A glutamate stands beside a stretch of leucines and isoleucines on the target, a DNA transposition protein from Pseudomonadota, so a binder meets charge and grease side by side.

Target sequence: MNGIQLHDLPESAQNIVRLIGIGKALRLIERLGGTTFPVAKGLTRMGQARYELLAEVIGMDASDTLTAEYGGETLYVPSCKAALRRVRDRAIHTRFDAMVKGGHSANGAVAELALEHKISDRRIWDILKVLPDSQDVQQTLF

The starting design is a minibinder of 69 residues: DSPYSIKELKFYIVPTEAEIKSTRAKLDRAIADSNASKAEIKALKAKLQKLIDVQLQLAASYLEKLAQQ

Folding the sequences together gives this model.
Amino acid sequence: MNGIQLHDLPESAQNIVRLIGIGKALRLIERLGGTTFPVAKGLTRMGQARYELLAEVIGMDASDTLTAEYGGETLYVPSCKAALRRVRDRAIHTRFDAMVKGGHSANGAVAELALEHKISDRRIWDILKVLPDSQDVQQTLF
Amino acid sequence: DSPYSIKELKFYIVPTEAEIKSTRAKLDRAIADSNASKAEIKALKAKLQKLIDVQLQLAASYLEKLAQQ
């Protein structure tokens, strides 16, 4: 139902968290958040400098992995605020579904979520209106 | 809002990710095994979902700390 990976395009190139792990992905956001980062394809002067910066942030093994997958492409690294909003919104969706399955009315679940997240009921409904299909944290963060 | 430092949050994130990776591997093997029970697959999917929910909570706490800096 969630439009899973049935005949999805290849996921691999977009799966930063799967490639390097959540810890290194969060470090990217910490150090490079709100930027675009051109991933080196080769060992030109600019490519070497970019590789060295990436390796400083996430380590050489993860840098090699990202270079193999994204060399010649640009990564959009979300700001910390943008990433937090996405994670919060996903948590609200997951929690709402669980609460309703557990017997809460929709309005009751929204009221609890509004208290937990310190936002209005209306904001919770607005978030729930936009339903993310993926359960993968990669799609949540990036 | 979280009482934990960024360093402490990273400490919890790594074991959670390792368990997710292990659980995904078990699930993949169970799906590929023609003799695996549907109950086992359902249990692995449920475990994986719980771990992903924990991971999202840890990520939110971590990002919250970063936003305060």

All structures and outcomes here are computed predictions, not measurements, and experiments would have to confirm them. Two binder helices face the site around that glutamate, the target's E30. Each mutant is made from the running best and compared with it, and every substitution is in the binder.

What do R24→M in helix 1 and L66→K in helix 2 do together?

Result: The calculation strongly disfavors them and finds no reliable pose. Binder R24 lies near the like charge of target R18, so removing it looks harmless, but lysine replaces a leucine packed against target E30 and C80. That lost packing may be the larger cost.

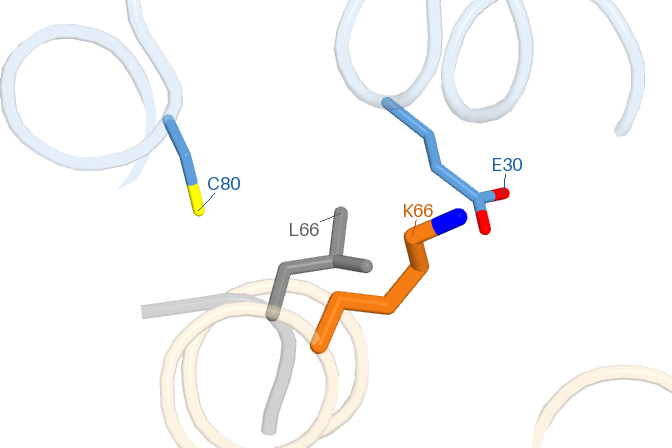
L66→K on the earlier pose near target E30 and C80, with the old side chain gray, the new one orange and target residues blue. The close-ups each come from a single predicted structure, whose polar contacts are dashed; the description keeps to bonds found in a majority of the models.

How does helix 2 take A59→V with A60→I?

Result: The pair is computed to be unfavorable, and its placement is uncertain. Binder A59 has no lasting contact and A60 only grazes target L84 and V87. Bulkier, branched side chains may crowd the interface or suit the helix less well.

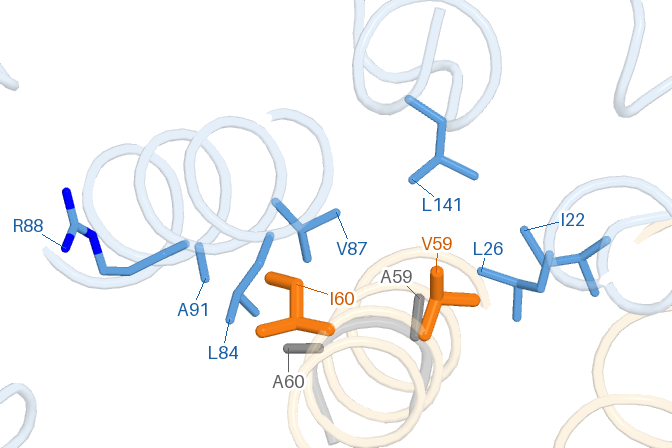
A59→V and A60→I on the earlier pose, near target I22, L26, L84 and V87.

What about I13→V in helix 1 with L66→N?

Result: This mutant is heavily disfavored, with no dependable pose. Binder I13 merely brushes target I22, G23 and L26, so suspicion falls on the short, polar asparagine, a poor substitute for leucine against target C80.

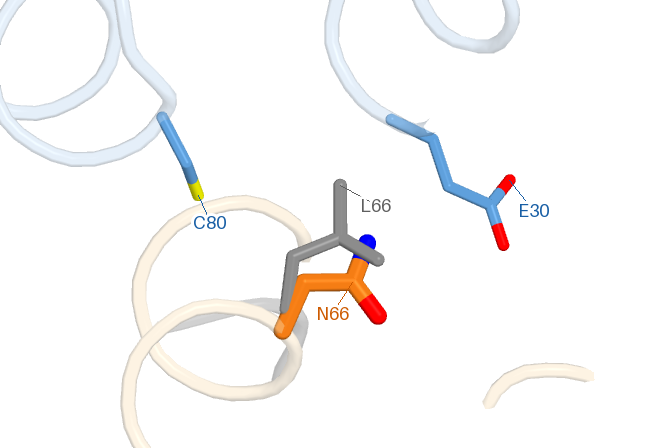
L66→N on the earlier pose, beside target E30 and C80.

What follows from E17→Q in helix 1 with L66→M?

Result: The calculation goes strongly against them and cannot place the binder confidently. Binder E17 rests on target G21 and I22 and hydrogen-bonds to the I22 backbone. Neutral glutamine may accept that bond less well, and methionine may not reproduce leucine's fit.

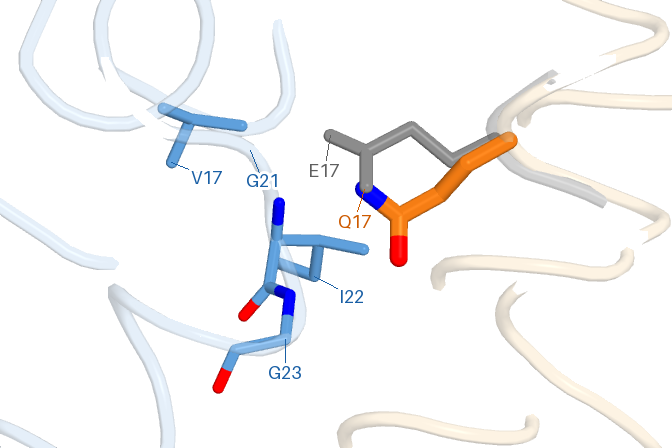
E17→Q on the earlier pose, beside target G21, I22 and G23.

What does K10→M do alone in helix 1?

Result: It is strongly favored by the calculation and becomes the running best. The lysine's salt bridge to target E30 gives way to methionine packing on target G23. Glycine leaves the helix surface open, and covering it with a nonpolar chain seems worth more than the charge pair.

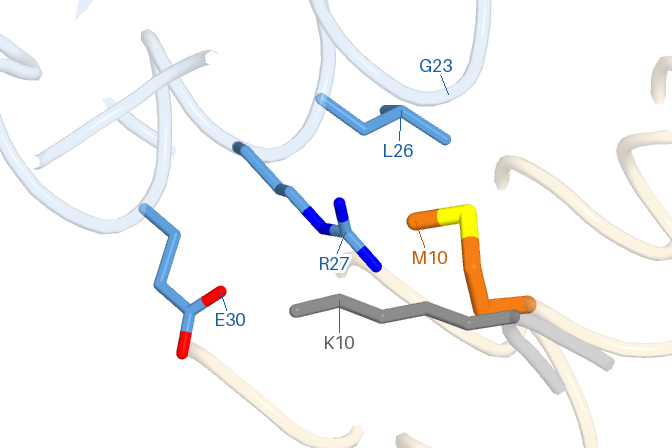
K10→M among target G23, L26, R27 and E30.

And M10→V at the same position?

Result: Valine is computed to be unfavorable. It loses the contact with target G23 and holds no other, suggesting that this position needs reach as well as nonpolar character.

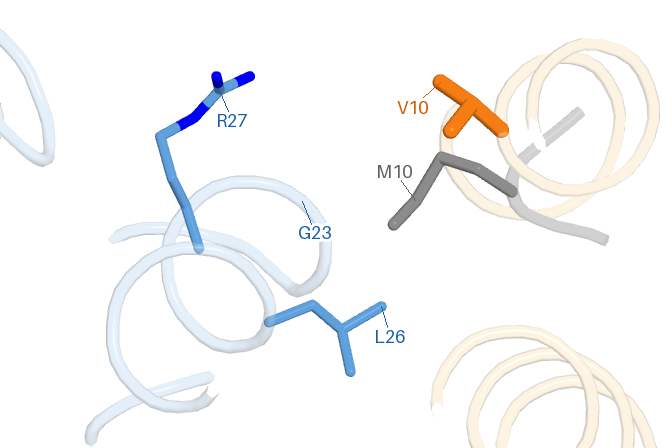
M10→V near target G23, L26 and R27.

How do Y62→F and L66→F fare in helix 2?

Result: They are strongly disfavored, and no reliable pose emerges. Binder Y62 lies on target L26 and hydrogen-bonds to E30. The mutant removes that hydroxyl and puts a broad ring against target C80, and the two effects cannot be separated here.

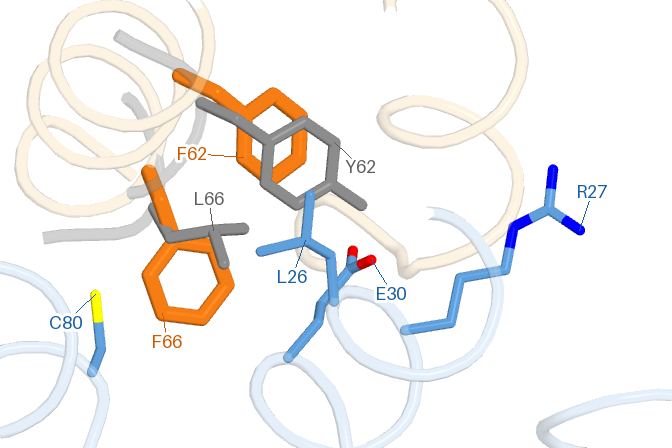
Y62→F and L66→F on the earlier pose, near target L26, E30 and C80.

What happens with E64→T in helix 2?

Result: The calculation is essentially indifferent, and the running best stays. Threonine gives up a salt bridge to target R88 and most of the packing on target L84, so those contacts appear to contribute little.

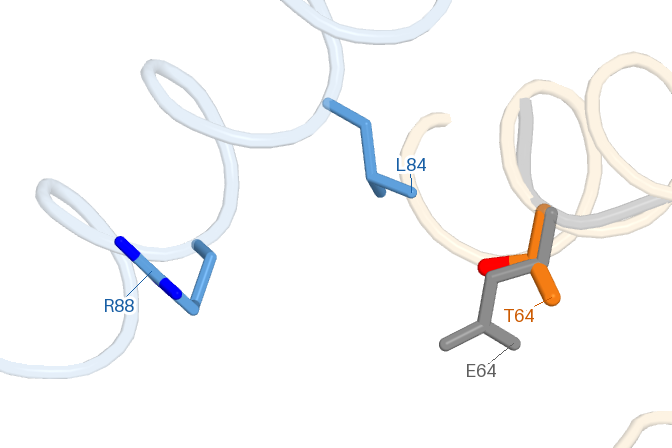
E64→T beside target L84 and R88.

What comes of L56→R with Y62→R, both in helix 2?

Result: The pair is computed to be highly unfavorable, without a trustworthy pose. Binder L56 packs against target V87, R90, A91 and V137, and Y62 covers target L26. Arginine could in principle pair with target E30, but both substitutions put charge against largely nonpolar surface.

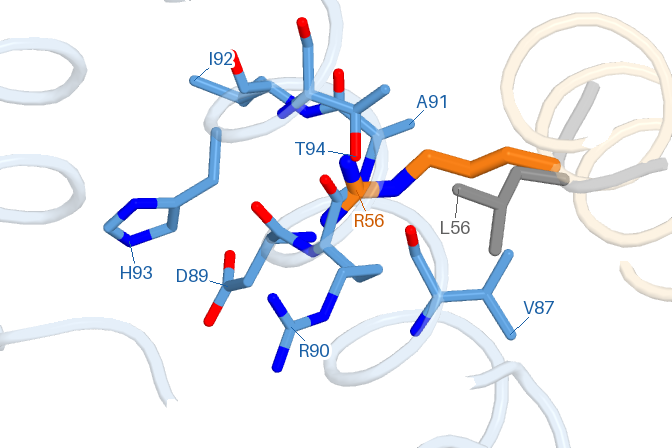
L56→R on the earlier pose, near target V87, R90 and A91.

How does L63→R do by itself in helix 2?

Result: The calculation disfavors it by a wide margin and settles on no pose. The leucine nestles among target L26, C80, A83 and L84, where a long, charged side chain would probably be buried without a partner.

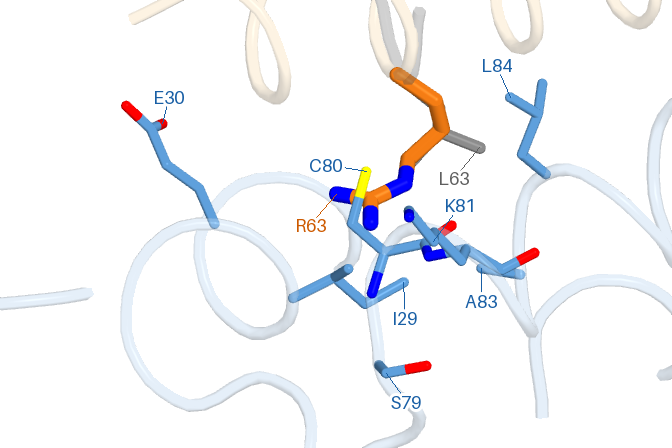
L63→R on the earlier pose, near target C80, A83 and L84.

What about Y62→F with E64→N?

Result: This mutant is favored and becomes the running best. Binder F62 packs on target L26 and E30 without the hydrogen bond. N64 trades target L84 and R88 for G3 and I4, bonding to the I4 backbone. Elsewhere, binder M10 gains target R27, E17 bonds to the target G23 backbone and L66 reaches target I29, while binder Q55 and L56 leave target V137. Neither substitution can claim the gain alone, but the earlier failure of Y62→F with L66→F now points toward position 66.

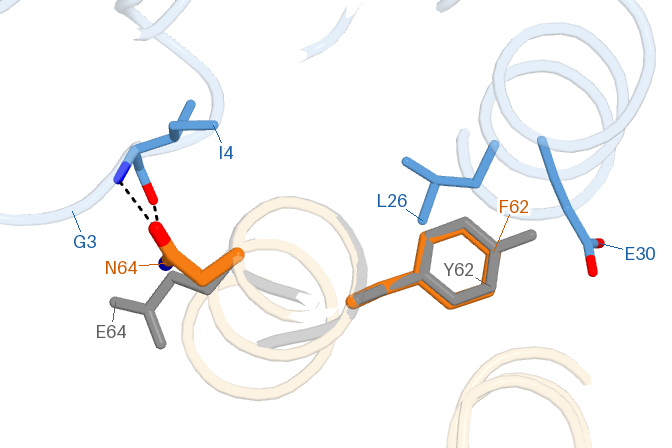
Y62→F and E64→N with target G3, I4, L26 and E30, the old binder laid onto the new pose.

How does helix 2 respond to L56→F with A60→S?

Result: The combination is computed to be unfavorable. Phenylalanine keeps the leucine's current contact, target L6, while serine only skims target I4 and Q5, where alanine packed on Q5. That loosening may explain the setback.

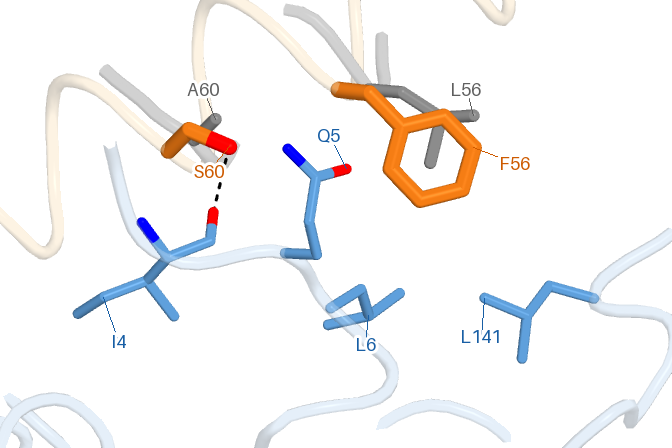
L56→F and A60→S near target I4, Q5 and L6.

What do A60→D and F62→E do?

Result: Both together are strongly disfavored, leaving the pose unresolved. Glutamate replaces the ring covering target L26 and brings a like charge toward target E30. Aspartate adds another charge where alanine met target Q5, so either could be costly.

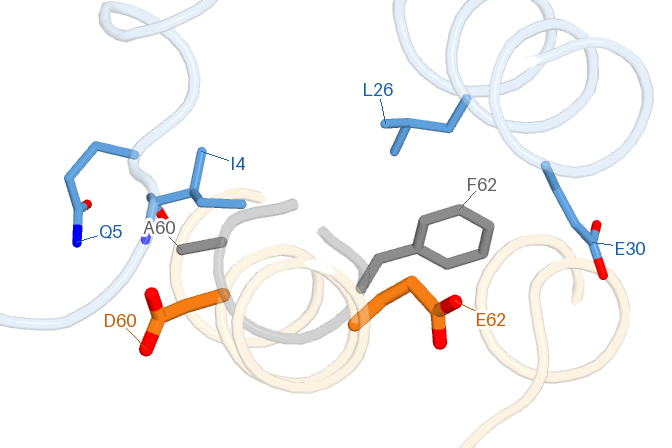
A60→D and F62→E on the earlier pose, near target I4, Q5, L26 and E30.

What if L56→F comes with I20→A in helix 1?

Result: The calculation favors this mutant, making it the running best. Binder F56 now spans target I4, L6 and I22, a nonpolar cluster suited to a broad ring, although binder I13 loses target L26. Position 20 has no lasting contact before or after. Since L56→F fares differently beside A60→S, its partner evidently matters, and the ring cannot take sole credit.

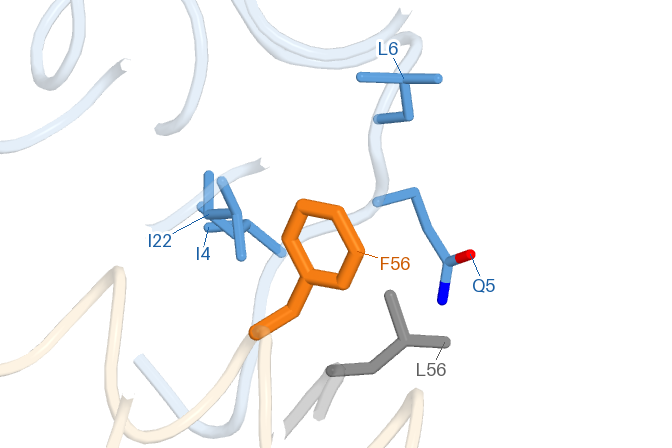
L56→F among target I4, Q5, L6 and I22.

How do E17→Q and L66→F fare together?

Result: They are computed to be very unfavorable, with no convincing pose. Binder E17 bonds to the backbone of target I22 and G23 at the start of a helix, where negative charge is generally welcome. Binder L66 fits against target I29, E30 and C80. Disturbing either could account for the loss.

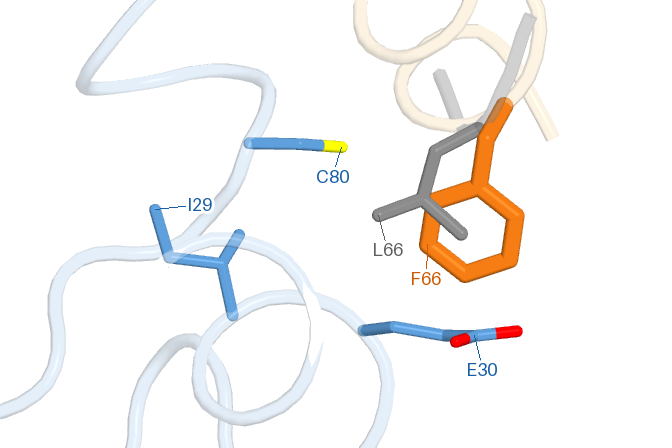
L66→F on the earlier pose, near target I29, E30 and C80.

What about M10→L with E17→L?

Result: The calculation strongly disfavors the pair and yields no firm pose. Leucine at 17 cannot make glutamate's hydrogen bonds, and at 10 it may not follow methionine's path across target G23 and R27.

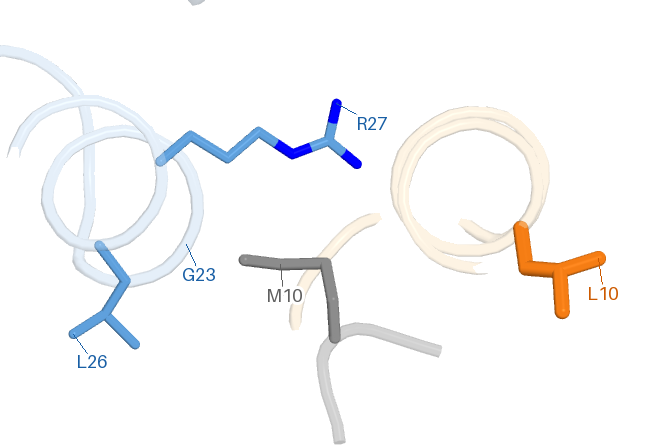
M10→L on the earlier pose, near target G23, L26 and R27.

What follows from I6→L in helix 1 with A59→V?

Result: This mutant is disfavored. Position 6 still only grazes target E30, while V59 adds target L26 to alanine's contact with I22. Binder I13 regains target L26, and binder A20 and I52 pick up target F142. However, binder F56 loses target I22 and L63 loses target I29, so valine may be nudging its neighbors out of place.

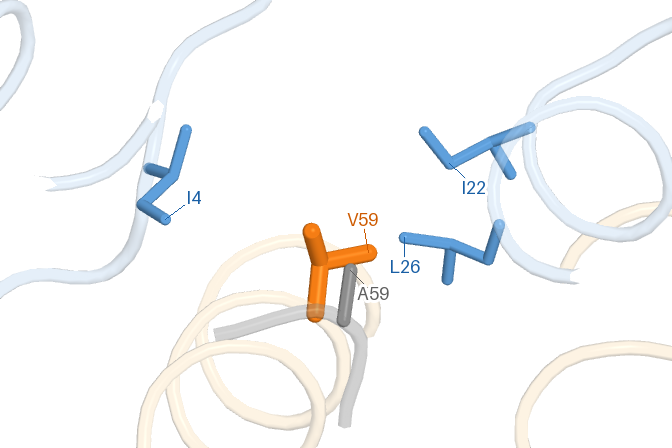
A59→V near target I4, I22 and L26.

What do Q55→W and L66→H do in helix 2?

Result: They are computed to be highly unfavorable, and the binder's position becomes uncertain. Tryptophan may be too bulky where glutamine lies on target I22, and polar histidine may suit target I29 and C80 poorly.

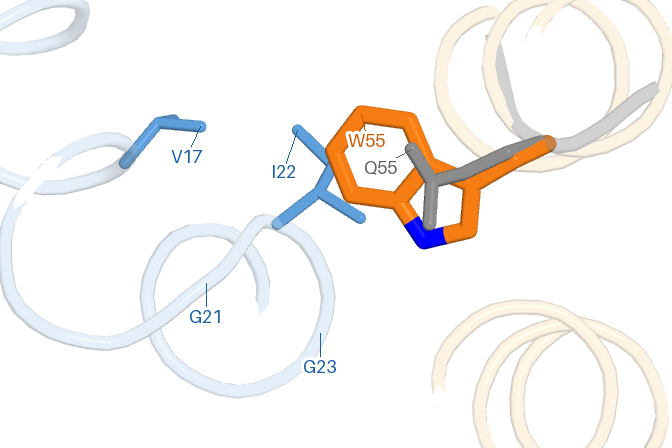
Q55→W on the earlier pose, near target G21, I22 and G23.

The overall best carries K10→M, I20→A, L56→F, Y62→F and E64→N. It is strongly favored over the start, and its predicted interface is confident.

Final sequence: DSPYSIKELMFYIVPTEAEAKSTRAKLDRAIADSNASKAEIKALKAKLQKLIDVQFQLAASFLNKLAQQ

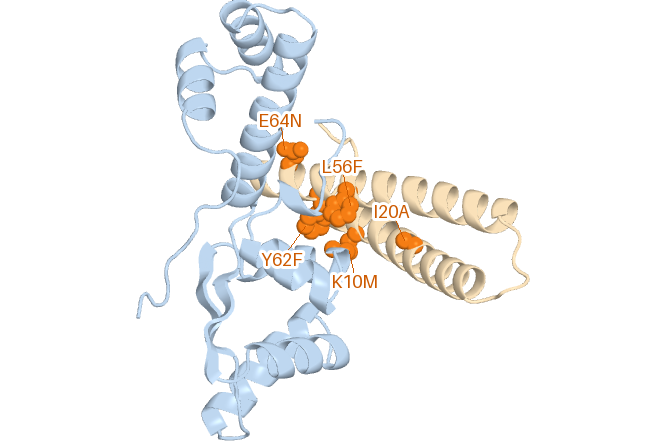
The final complex, with the target pale blue, the binder pale orange and side chains that differ from the start as orange spheres.

The predictions favor a mostly nonpolar face for this target. On helix 2, that means leucine at 63 against target L26, I29, C80 and L84, leucine at 66 against I29, E30 and C80, and phenylalanines at 56 and 62 over the target's I4, L6, I22 and L26. Small alanines suit 59 and 60, while 64 tolerates several polar residues. On helix 1, they favor a long methionine at 10 over target G23 and R27, and glutamate at 17 bonding to the target backbone. Every mutant altering 17 or 66 fares far worse, though always with a second substitution.

The calculation argues against charge in the nonpolar patch, a short side chain at 10, and extra bulk at 59. For all its prominence, target E30 appears to need no salt bridge, and the best design simply packs against it.